# Side-chain swaps in a minibinder against toxin RelE

The target is toxin RelE from Actinomycetota, possibly a single domain of it.

Target sequence: MSWTVGLASTARRDIDKLPPRLVSAVVEFIFGALARDPRRVGTPLRGDFEGQWSARRGDYRVLYMLDDHRGQIVVTRVGHRSQVYRPR

Starting minibinder sequence: SQLDRDLEKVVKNHMPDQSPKAKKLMKEALKVVDKDPAKAQKALEELIKEAGPDEVRNALRKTIQDDSLSEKMGLAALKVRIMFYEYMQRQ

Structure prediction before any mutation:
Amino acid sequence: MSWTVGLASTARRDIDKLPPRLVSAVVEFIFGALARDPRRVGTPLRGDFEGQWSARRGDYRVLYMLDDHRGQIVVTRVGHRSQVYRPR
Amino acid sequence: SQLDRDLEKVVKNHMPDQSPKAKKLMKEALKVVDKDPAKAQKALEELIKEAGPDEVRNALRKTIQDDSLSEKMGLAALKVRIMFYEYMQRQ
Repeated sequence: MSWTVGLASTARRDIDKLPPRLVSAVVEFIFGALARDPRRVGTPLRGDFEGQWSARRGDYRVLYMLDDHRGQIVVTRVGHRSQVYRPR
Repeated sequence: SQLDRDLEKVVKNHMPDQSPKAKKLMKEALKVVDKDPAKAQKALEELIKEAGPDEVRNALRKTIQDDSLSEKMGLAALKVRIMFYEYMQRQ
């Protein structure tokens, strides 16, 4: 059973700034494998990112939160590993 | 304009077998996605009804990968593709 995926405004702004050809595969991952099994494809974060998860797609990272009661994933950031953990 | 030229390339190259109505709906969605997302959403929903979800998915994928189109058109197609996935989740 797939989870329902939403993109927070921060993730939408991140996507707007990336080359669409490169981001296209990340979007397929978000609505595909991530939506199917978010705990398998990602790792829970700690510290300042407590409550969020990170999934890897090459050099790109997808940060997200899970709502088990609603079966929902909220993607909060999309970006290169060197940038995605920094404040906007 | 470059936008109009790109829109014609999209429908010619990636929707050759689709109806004139489907081609018009794709151009409308791509044309307005940044400035009027609600109108783009409506055009996309009608396009899915007209052409079928698989054909829409493939056309958008091909558009994003088409190096002959501007980066602006690639970004527009990516935004419409995200709308497509969000809509299909609700069906």

Every structure and binding outcome described here was predicted by computation, and none was measured.

1. The first variant carried Gly74Gln, in binder helix 5, where glycine only grazed the target's Pro20. It was predicted to bind more tightly and became the parent, the design on which later swaps were made and judged. Gln74 lay against Pro20, as binder Leu75 now did, and binder Asp67 reached the target's Arg21. The added side chain probably covered proline surface that glycine had left bare.

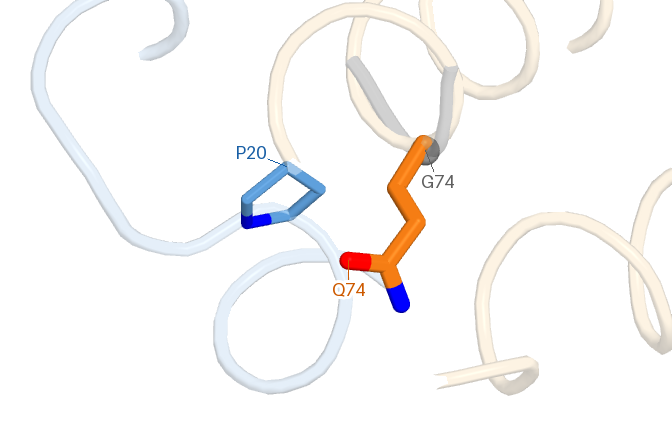
Gly74Gln beside the target's Pro20, with the old side chain in gray, the new one in orange and target residues in blue. Throughout, dashed lines are the polar contacts of just the one model drawn; a bond that most other predictions lack is treated as absent in the text.

2. Tyr85Phe removed the hydroxyl from a helix 5 ring that rested on the target's Val27 and Phe31. The swap was predicted to be beneficial and was carried forward. Phe85 kept those partners and added target Glu28, while binder Gln89 gained contact with Phe31. This largely nonpolar patch may suit a ring with no polar group to bury.

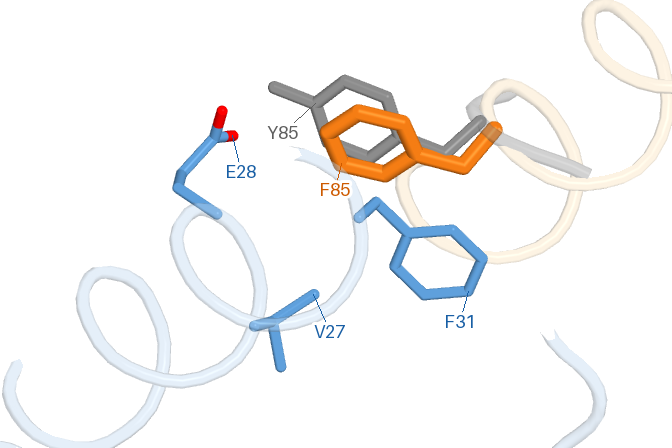
Tyr85Phe with the target's Val27, Glu28 and Phe31.

3. Lys79Asp reversed the charge of a helix 5 residue that formed a salt bridge with the target's Asp16. The variant was predicted to bind far more weakly, and could not be placed reliably on the target. Trading an attraction for a repulsion plausibly contributed, at least with the surrounding residues unchanged.

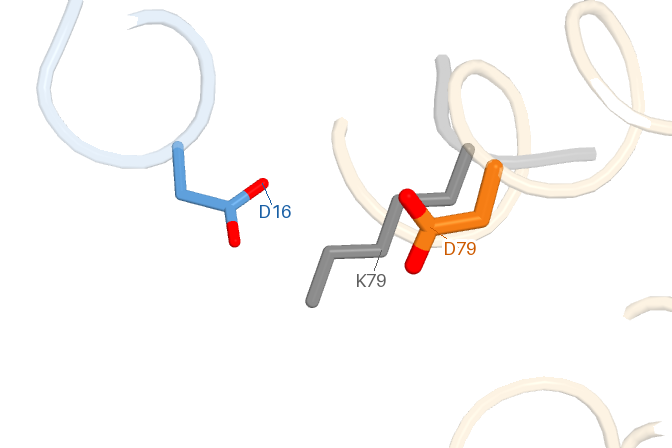
Lys79Asp with the target's Asp16.

4. In Ile64Trp/Asp67His, the helix 4 isoleucine had only brushed the target's Pro20, Arg21 and Ser24, while the loop aspartate had a salt bridge to Arg21. The pair was predicted to be strongly deleterious, and no dependable complex emerged. Crowding by tryptophan or loss of the charge pair could be responsible, but the two were not separated.

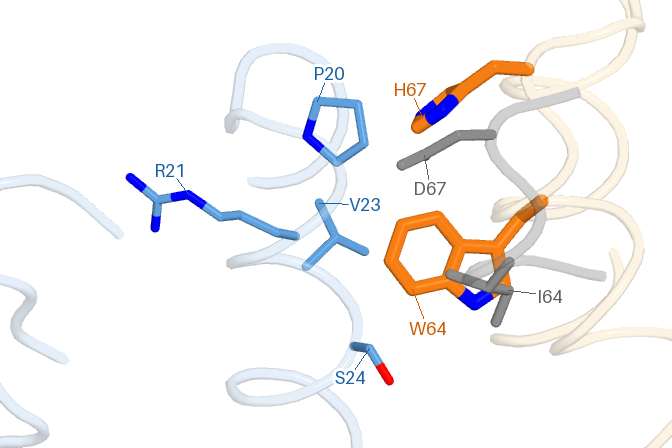
Ile64Trp/Asp67His with the target's Pro20, Arg21, Val23 and Ser24.

5. Gln18Leu/Thr63Ala changed a binder loop residue and a helix 4 residue, neither in steady contact with the target. Tighter binding was predicted, and both swaps joined Gly74Gln and Tyr85Phe in the parent. The new residues also stayed off the target, although binder Ile64 settled against target Pro20. An effect on the binder's own fold is possible, but the contacts do little to explain the gain, and neither swap can take the credit alone.

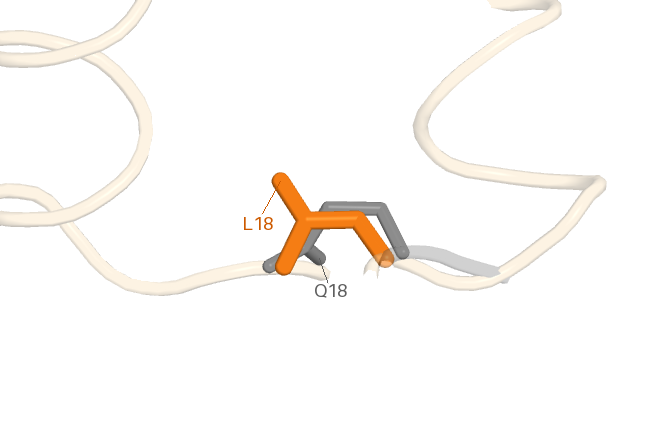
The binder's Gln18Leu swap, with no target residue near enough to be drawn.

6. Leu78Phe/Phe85Leu exchanged two helix 5 side chains. Leu78 had lain against the target's Pro20, Ser24 and Val27, and Phe85 against Val27, Glu28 and Phe31. This variant was predicted to bind much more weakly, with its position on the target left uncertain. The binder's composition was unchanged, which suggests that the location of each hydrophobic shape mattered.

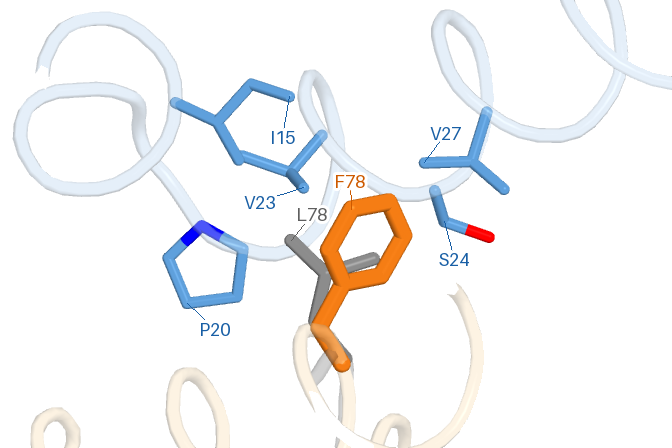
Leu78Phe with the target's Ile15, Pro20, Val23, Ser24 and Val27.

7. Arg61Phe replaced a helix 4 arginine that formed a salt bridge with the target's Glu28. The swap was predicted to be highly deleterious. Phe61 still touched Glu28, but binder Gln65 lost its hold on target Arg21, and binder Leu78 left target Ser24. A ring cannot balance a carboxylate's charge, and losing that pairing may have loosened the neighboring contacts.

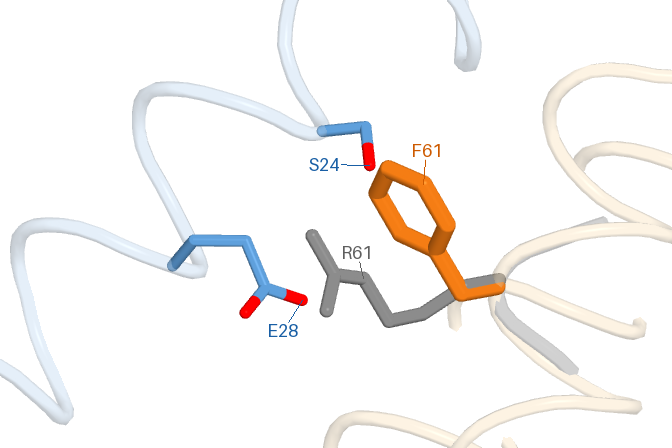
Arg61Phe with the target's Ser24 and Glu28.

8. Leu78Phe was next made alone, changing the leucine that met the target's Pro20, Ser24 and Val27. Far weaker binding was predicted, without a trustworthy arrangement of the two chains. The rigid, larger ring probably did not fit the space leucine had occupied. This swap could by itself account for the result of variant 6, so the effect of Phe85Leu remained unknown.

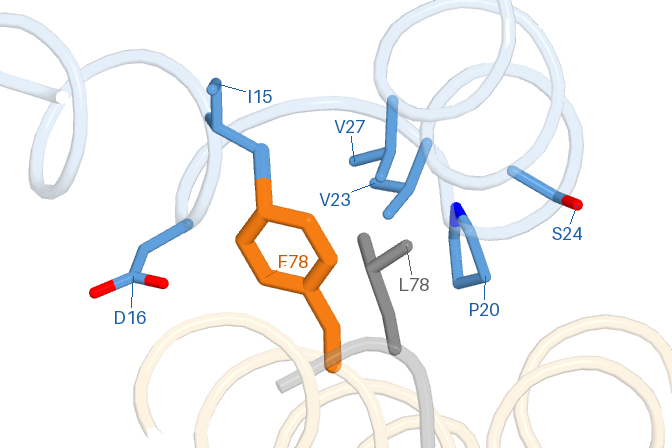
Leu78Phe alone, with the target's Ile15, Asp16, Pro20, Val23, Ser24 and Val27.

9. Gln65Asn/Leu75Arg altered a helix 4 glutamine that lay along the target's Arg21 and hydrogen-bonded to its backbone, and a helix 5 leucine that touched target Pro20. The combination was predicted to be neutral, and the parent stayed. The shorter Asn65 hardly reached Arg21, whereas Arg75 met Asp16 and Pro20 and hydrogen-bonded to the target backbone at Ile15, Asp16 and Leu18. Binder Lys79 lost its bridge to Asp16, and binder Ile64 and Ile82 left Pro20 and Ile15, respectively. Gains and losses apparently canceled.

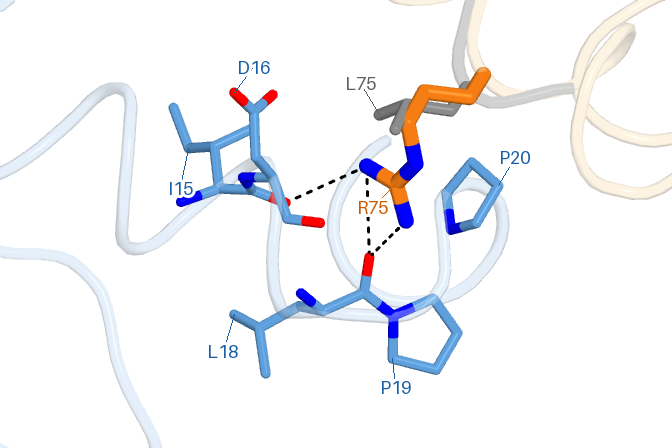
Leu75Arg with the target's Ile15, Asp16, Leu18, Pro19 and Pro20.

10. Gln65Ile put a branched hydrocarbon in place of the glutamine that hydrogen-bonded to the backbone of target Arg21. Predicted binding was about the same, and the swap was not kept. Ile65 still lay against Arg21, with a hydrogen bond now made through the binder's backbone, while binder Leu78 lost contact with target Ser24. The glutamine amide therefore seemed dispensable.

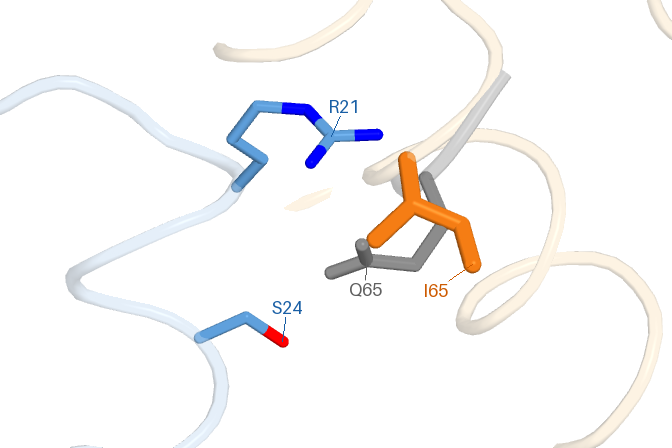
Gln65Ile with the target's Arg21 and Ser24.

11. Phe85Gly removed the ring that covered the target's Val27, Glu28 and Phe31. The variant was predicted to bind much more weakly. Gly85 made only glancing contact with Phe31, binder Gln89 also left Phe31, and binder Lys79 lost its bridge to target Asp16. Binder Leu78 traded target Ser24 for Val23. Glycine probably left a hydrophobic patch uncovered, and its flexibility may also have destabilized helix 5.

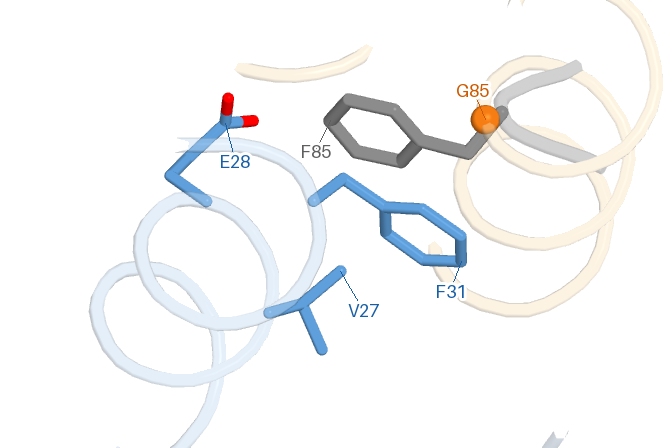
Phe85Gly with the target's Val27, Glu28 and Phe31.

12. Gln89Arg changed a residue near the end of helix 5 that touched the target's Thr4, Val5 and Phe31 and hydrogen-bonded to the backbone of Val5. It was predicted to be strongly deleterious, and no reliable binding mode was found. Glutamine's amide can both donate and accept hydrogen bonds at the edge of a strand. Arginine is longer, charged and only a donor, so it probably could not reproduce that fit.

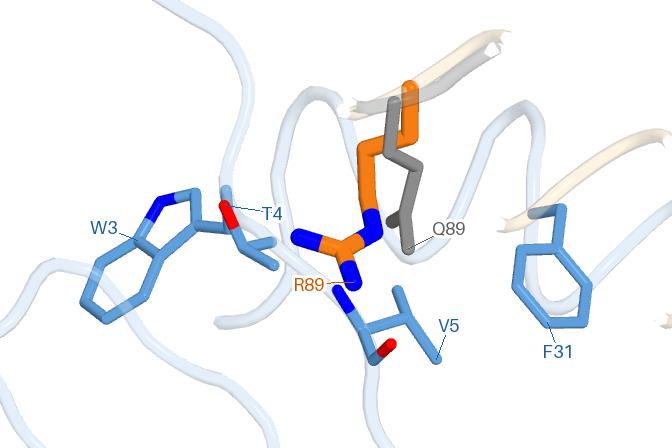
Gln89Arg, superposed on the parent's pose, with the target's Trp3, Thr4, Val5 and Phe31.

13. Leu75Met lengthened a helix 5 side chain that touched the target's Pro20. The prediction was neutral, leaving the parent in place. Met75 kept Pro20 and reached target Asp16, while binder Ile64 slipped off Pro20. As with arginine in variant 9, a long, flexible side chain seemed to be accommodated here without a net gain.

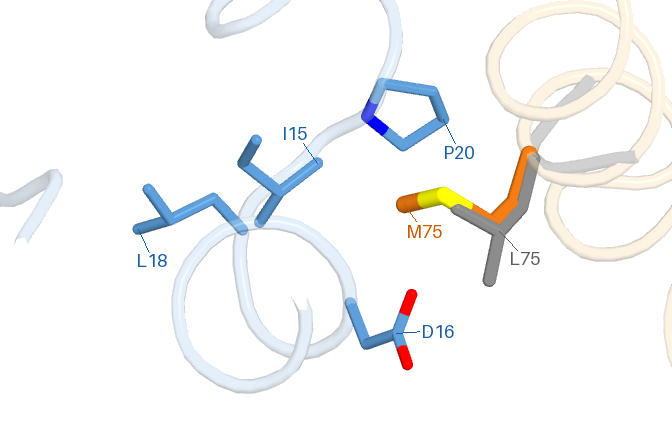
Leu75Met with the target's Ile15, Asp16, Leu18 and Pro20.

14. Leu75Asp/Leu78Ile changed two helix 5 leucines that both contacted the target's Pro20, with Leu78 also meeting Ser24 and Val27. The pair was predicted to bind far more weakly and gave no dependable docking. Asp75 would bring a negative charge near target Asp16, and isoleucine branches closer to the backbone than leucine does. Either change, or both, could have spoiled the fit.

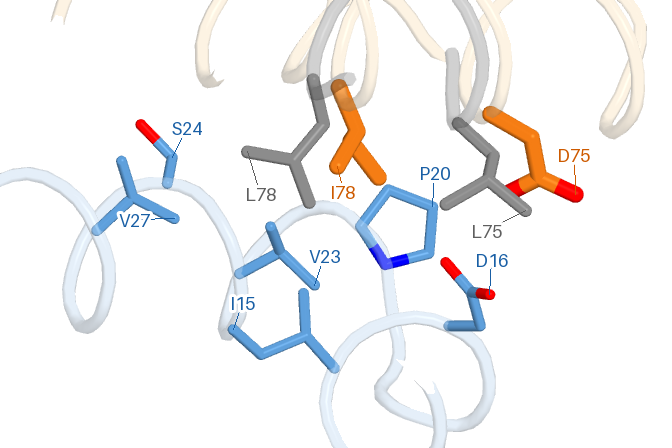
Leu75Asp/Leu78Ile with the target's Ile15, Asp16, Pro20, Val23, Ser24 and Val27.

15. Glu86Asn replaced a helix 5 glutamate that formed a salt bridge with the target's Arg12 and leaned on Phe31. Much weaker binding was predicted, and the complex could not be modeled with confidence. Asparagine is both uncharged and shorter, so it probably gave up the charge pair along with some of the reach toward the ring.

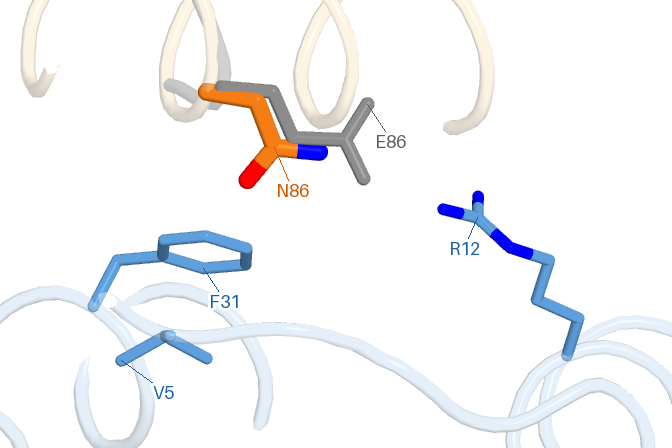
Glu86Asn, superposed on the parent's pose, with the target's Val5, Arg12 and Phe31.

16. Lys79Asp/Arg81Met changed two helix 5 residues that formed salt bridges with the target's Asp16 and Glu28, respectively. Together they were predicted to be neutral, despite the result of variant 3, and were not retained. Asp79 remained close to the like-charged Asp16 but paired with target Arg12, while Met81 only skimmed Ser24 and Glu28. Binder Leu78 gained target Ile15 and Val23, and binder Ile82 gained Arg12. Binder Ile64 and Glu71 left Pro20, and Gln65 lost its hydrogen bond to Arg21. The interface seems to have shifted enough to compensate, showing that a swap's cost can depend on its neighbors.

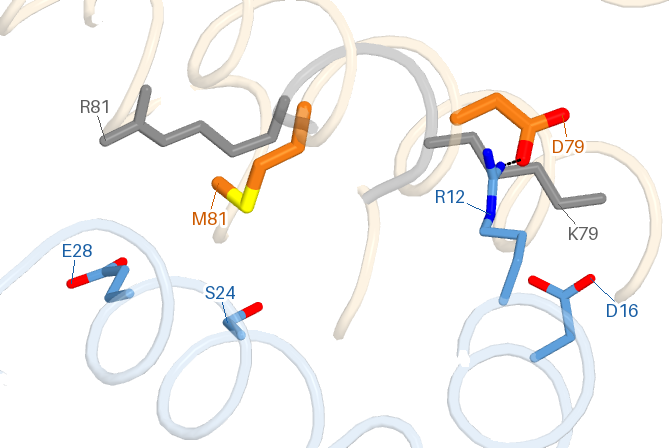
Lys79Asp/Arg81Met with the target's Arg12, Asp16, Ser24 and Glu28.

17. Gln74Ala/Glu86Asp shortened two helix 5 residues: the glutamine against the target's Pro20, and the glutamate that met Arg12 and Phe31. The pair was predicted to be severely deleterious, with no well-defined bound position. Aspartate kept the charge, so reach may matter at position 86, but reduced coverage of Pro20 by alanine could also have contributed.

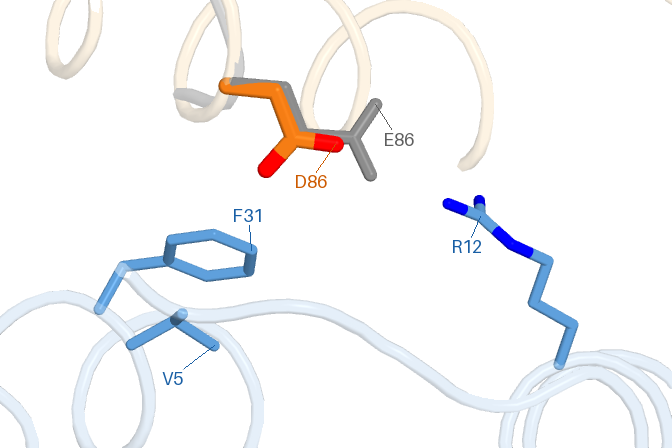
Glu86Asp, superposed on the parent's pose, with the target's Val5, Arg12 and Phe31.

18. Gln74Met/Arg81Glu replaced the glutamine on the target's Pro20 and reversed the charge of the arginine paired with target Glu28. This variant was predicted to bind more weakly, though the loss was not as large as in variant 17. Met74 still lay against Pro20, but Glu81 had no lasting target contact. Binder Arg57 formed a bridge to Glu28, and binder Ile82 left target Phe31. The charge reversal is the likelier cause, although neither swap was tried alone.

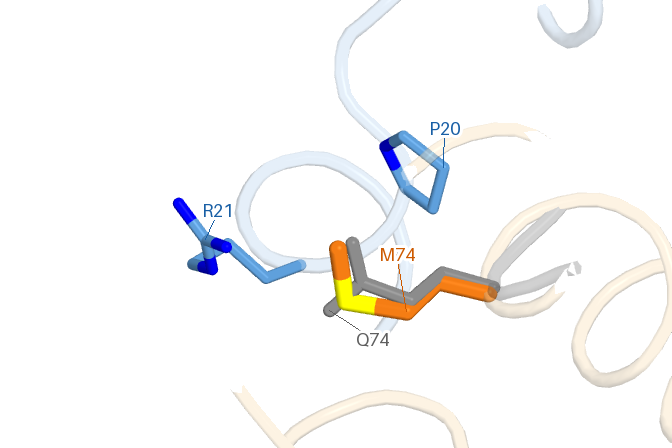
Gln74Met with the target's Pro20 and Arg21.

The best design overall was variant 5, carrying Gln18Leu/Thr63Ala/Gly74Gln/Tyr85Phe. It was predicted to bind far more tightly than the starting design, with a confidently modeled interface.

Final sequence: SQLDRDLEKVVKNHMPDLSPKAKKLMKEALKVVDKDPAKAQKALEELIKEAGPDEVRNALRKAIQDDSLSEKMQLAALKVRIMFFEYMQRQ

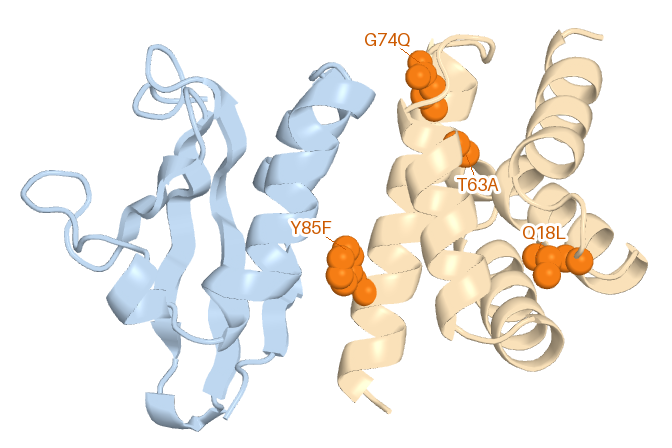
The whole final complex, with the target in pale blue, the binder in pale orange and the side chains that differ from the start as orange spheres.

The predictions favor a binder that lays a closely fitted hydrophobic stripe of helix 5 along this target. That means leucine at 78 against the target's Pro20, Ser24 and Val27, and phenylalanine at 85 over Val27 and Phe31. Between them, binder Ile82, which was never varied, met target Leu7, Ile15, Val27 and Phe31. At one end, glutamine at 89 suited the backbone of target Val5. At the other, glutamine at 74 was preferred to glycine, joining binder Ile64, Glu71 and Leu75 around Pro20.

Around this stripe, the predictions favor complementary charges, especially binder Arg61 for target Glu28 and binder Glu86 for target Arg12. Binder Asp67, Lys79 and Arg81 paired with target Arg21, Asp16 and Glu28, respectively, though the last two bridges could be traded away together. Positions 65 and 75 left some latitude, accepting isoleucine and methionine, respectively. The predictions argue against a ring at 61 or 78, glycine at 85, asparagine at 86, arginine at 89 and an uncompensated negative charge at 79, and less firmly against one at 75 or 81.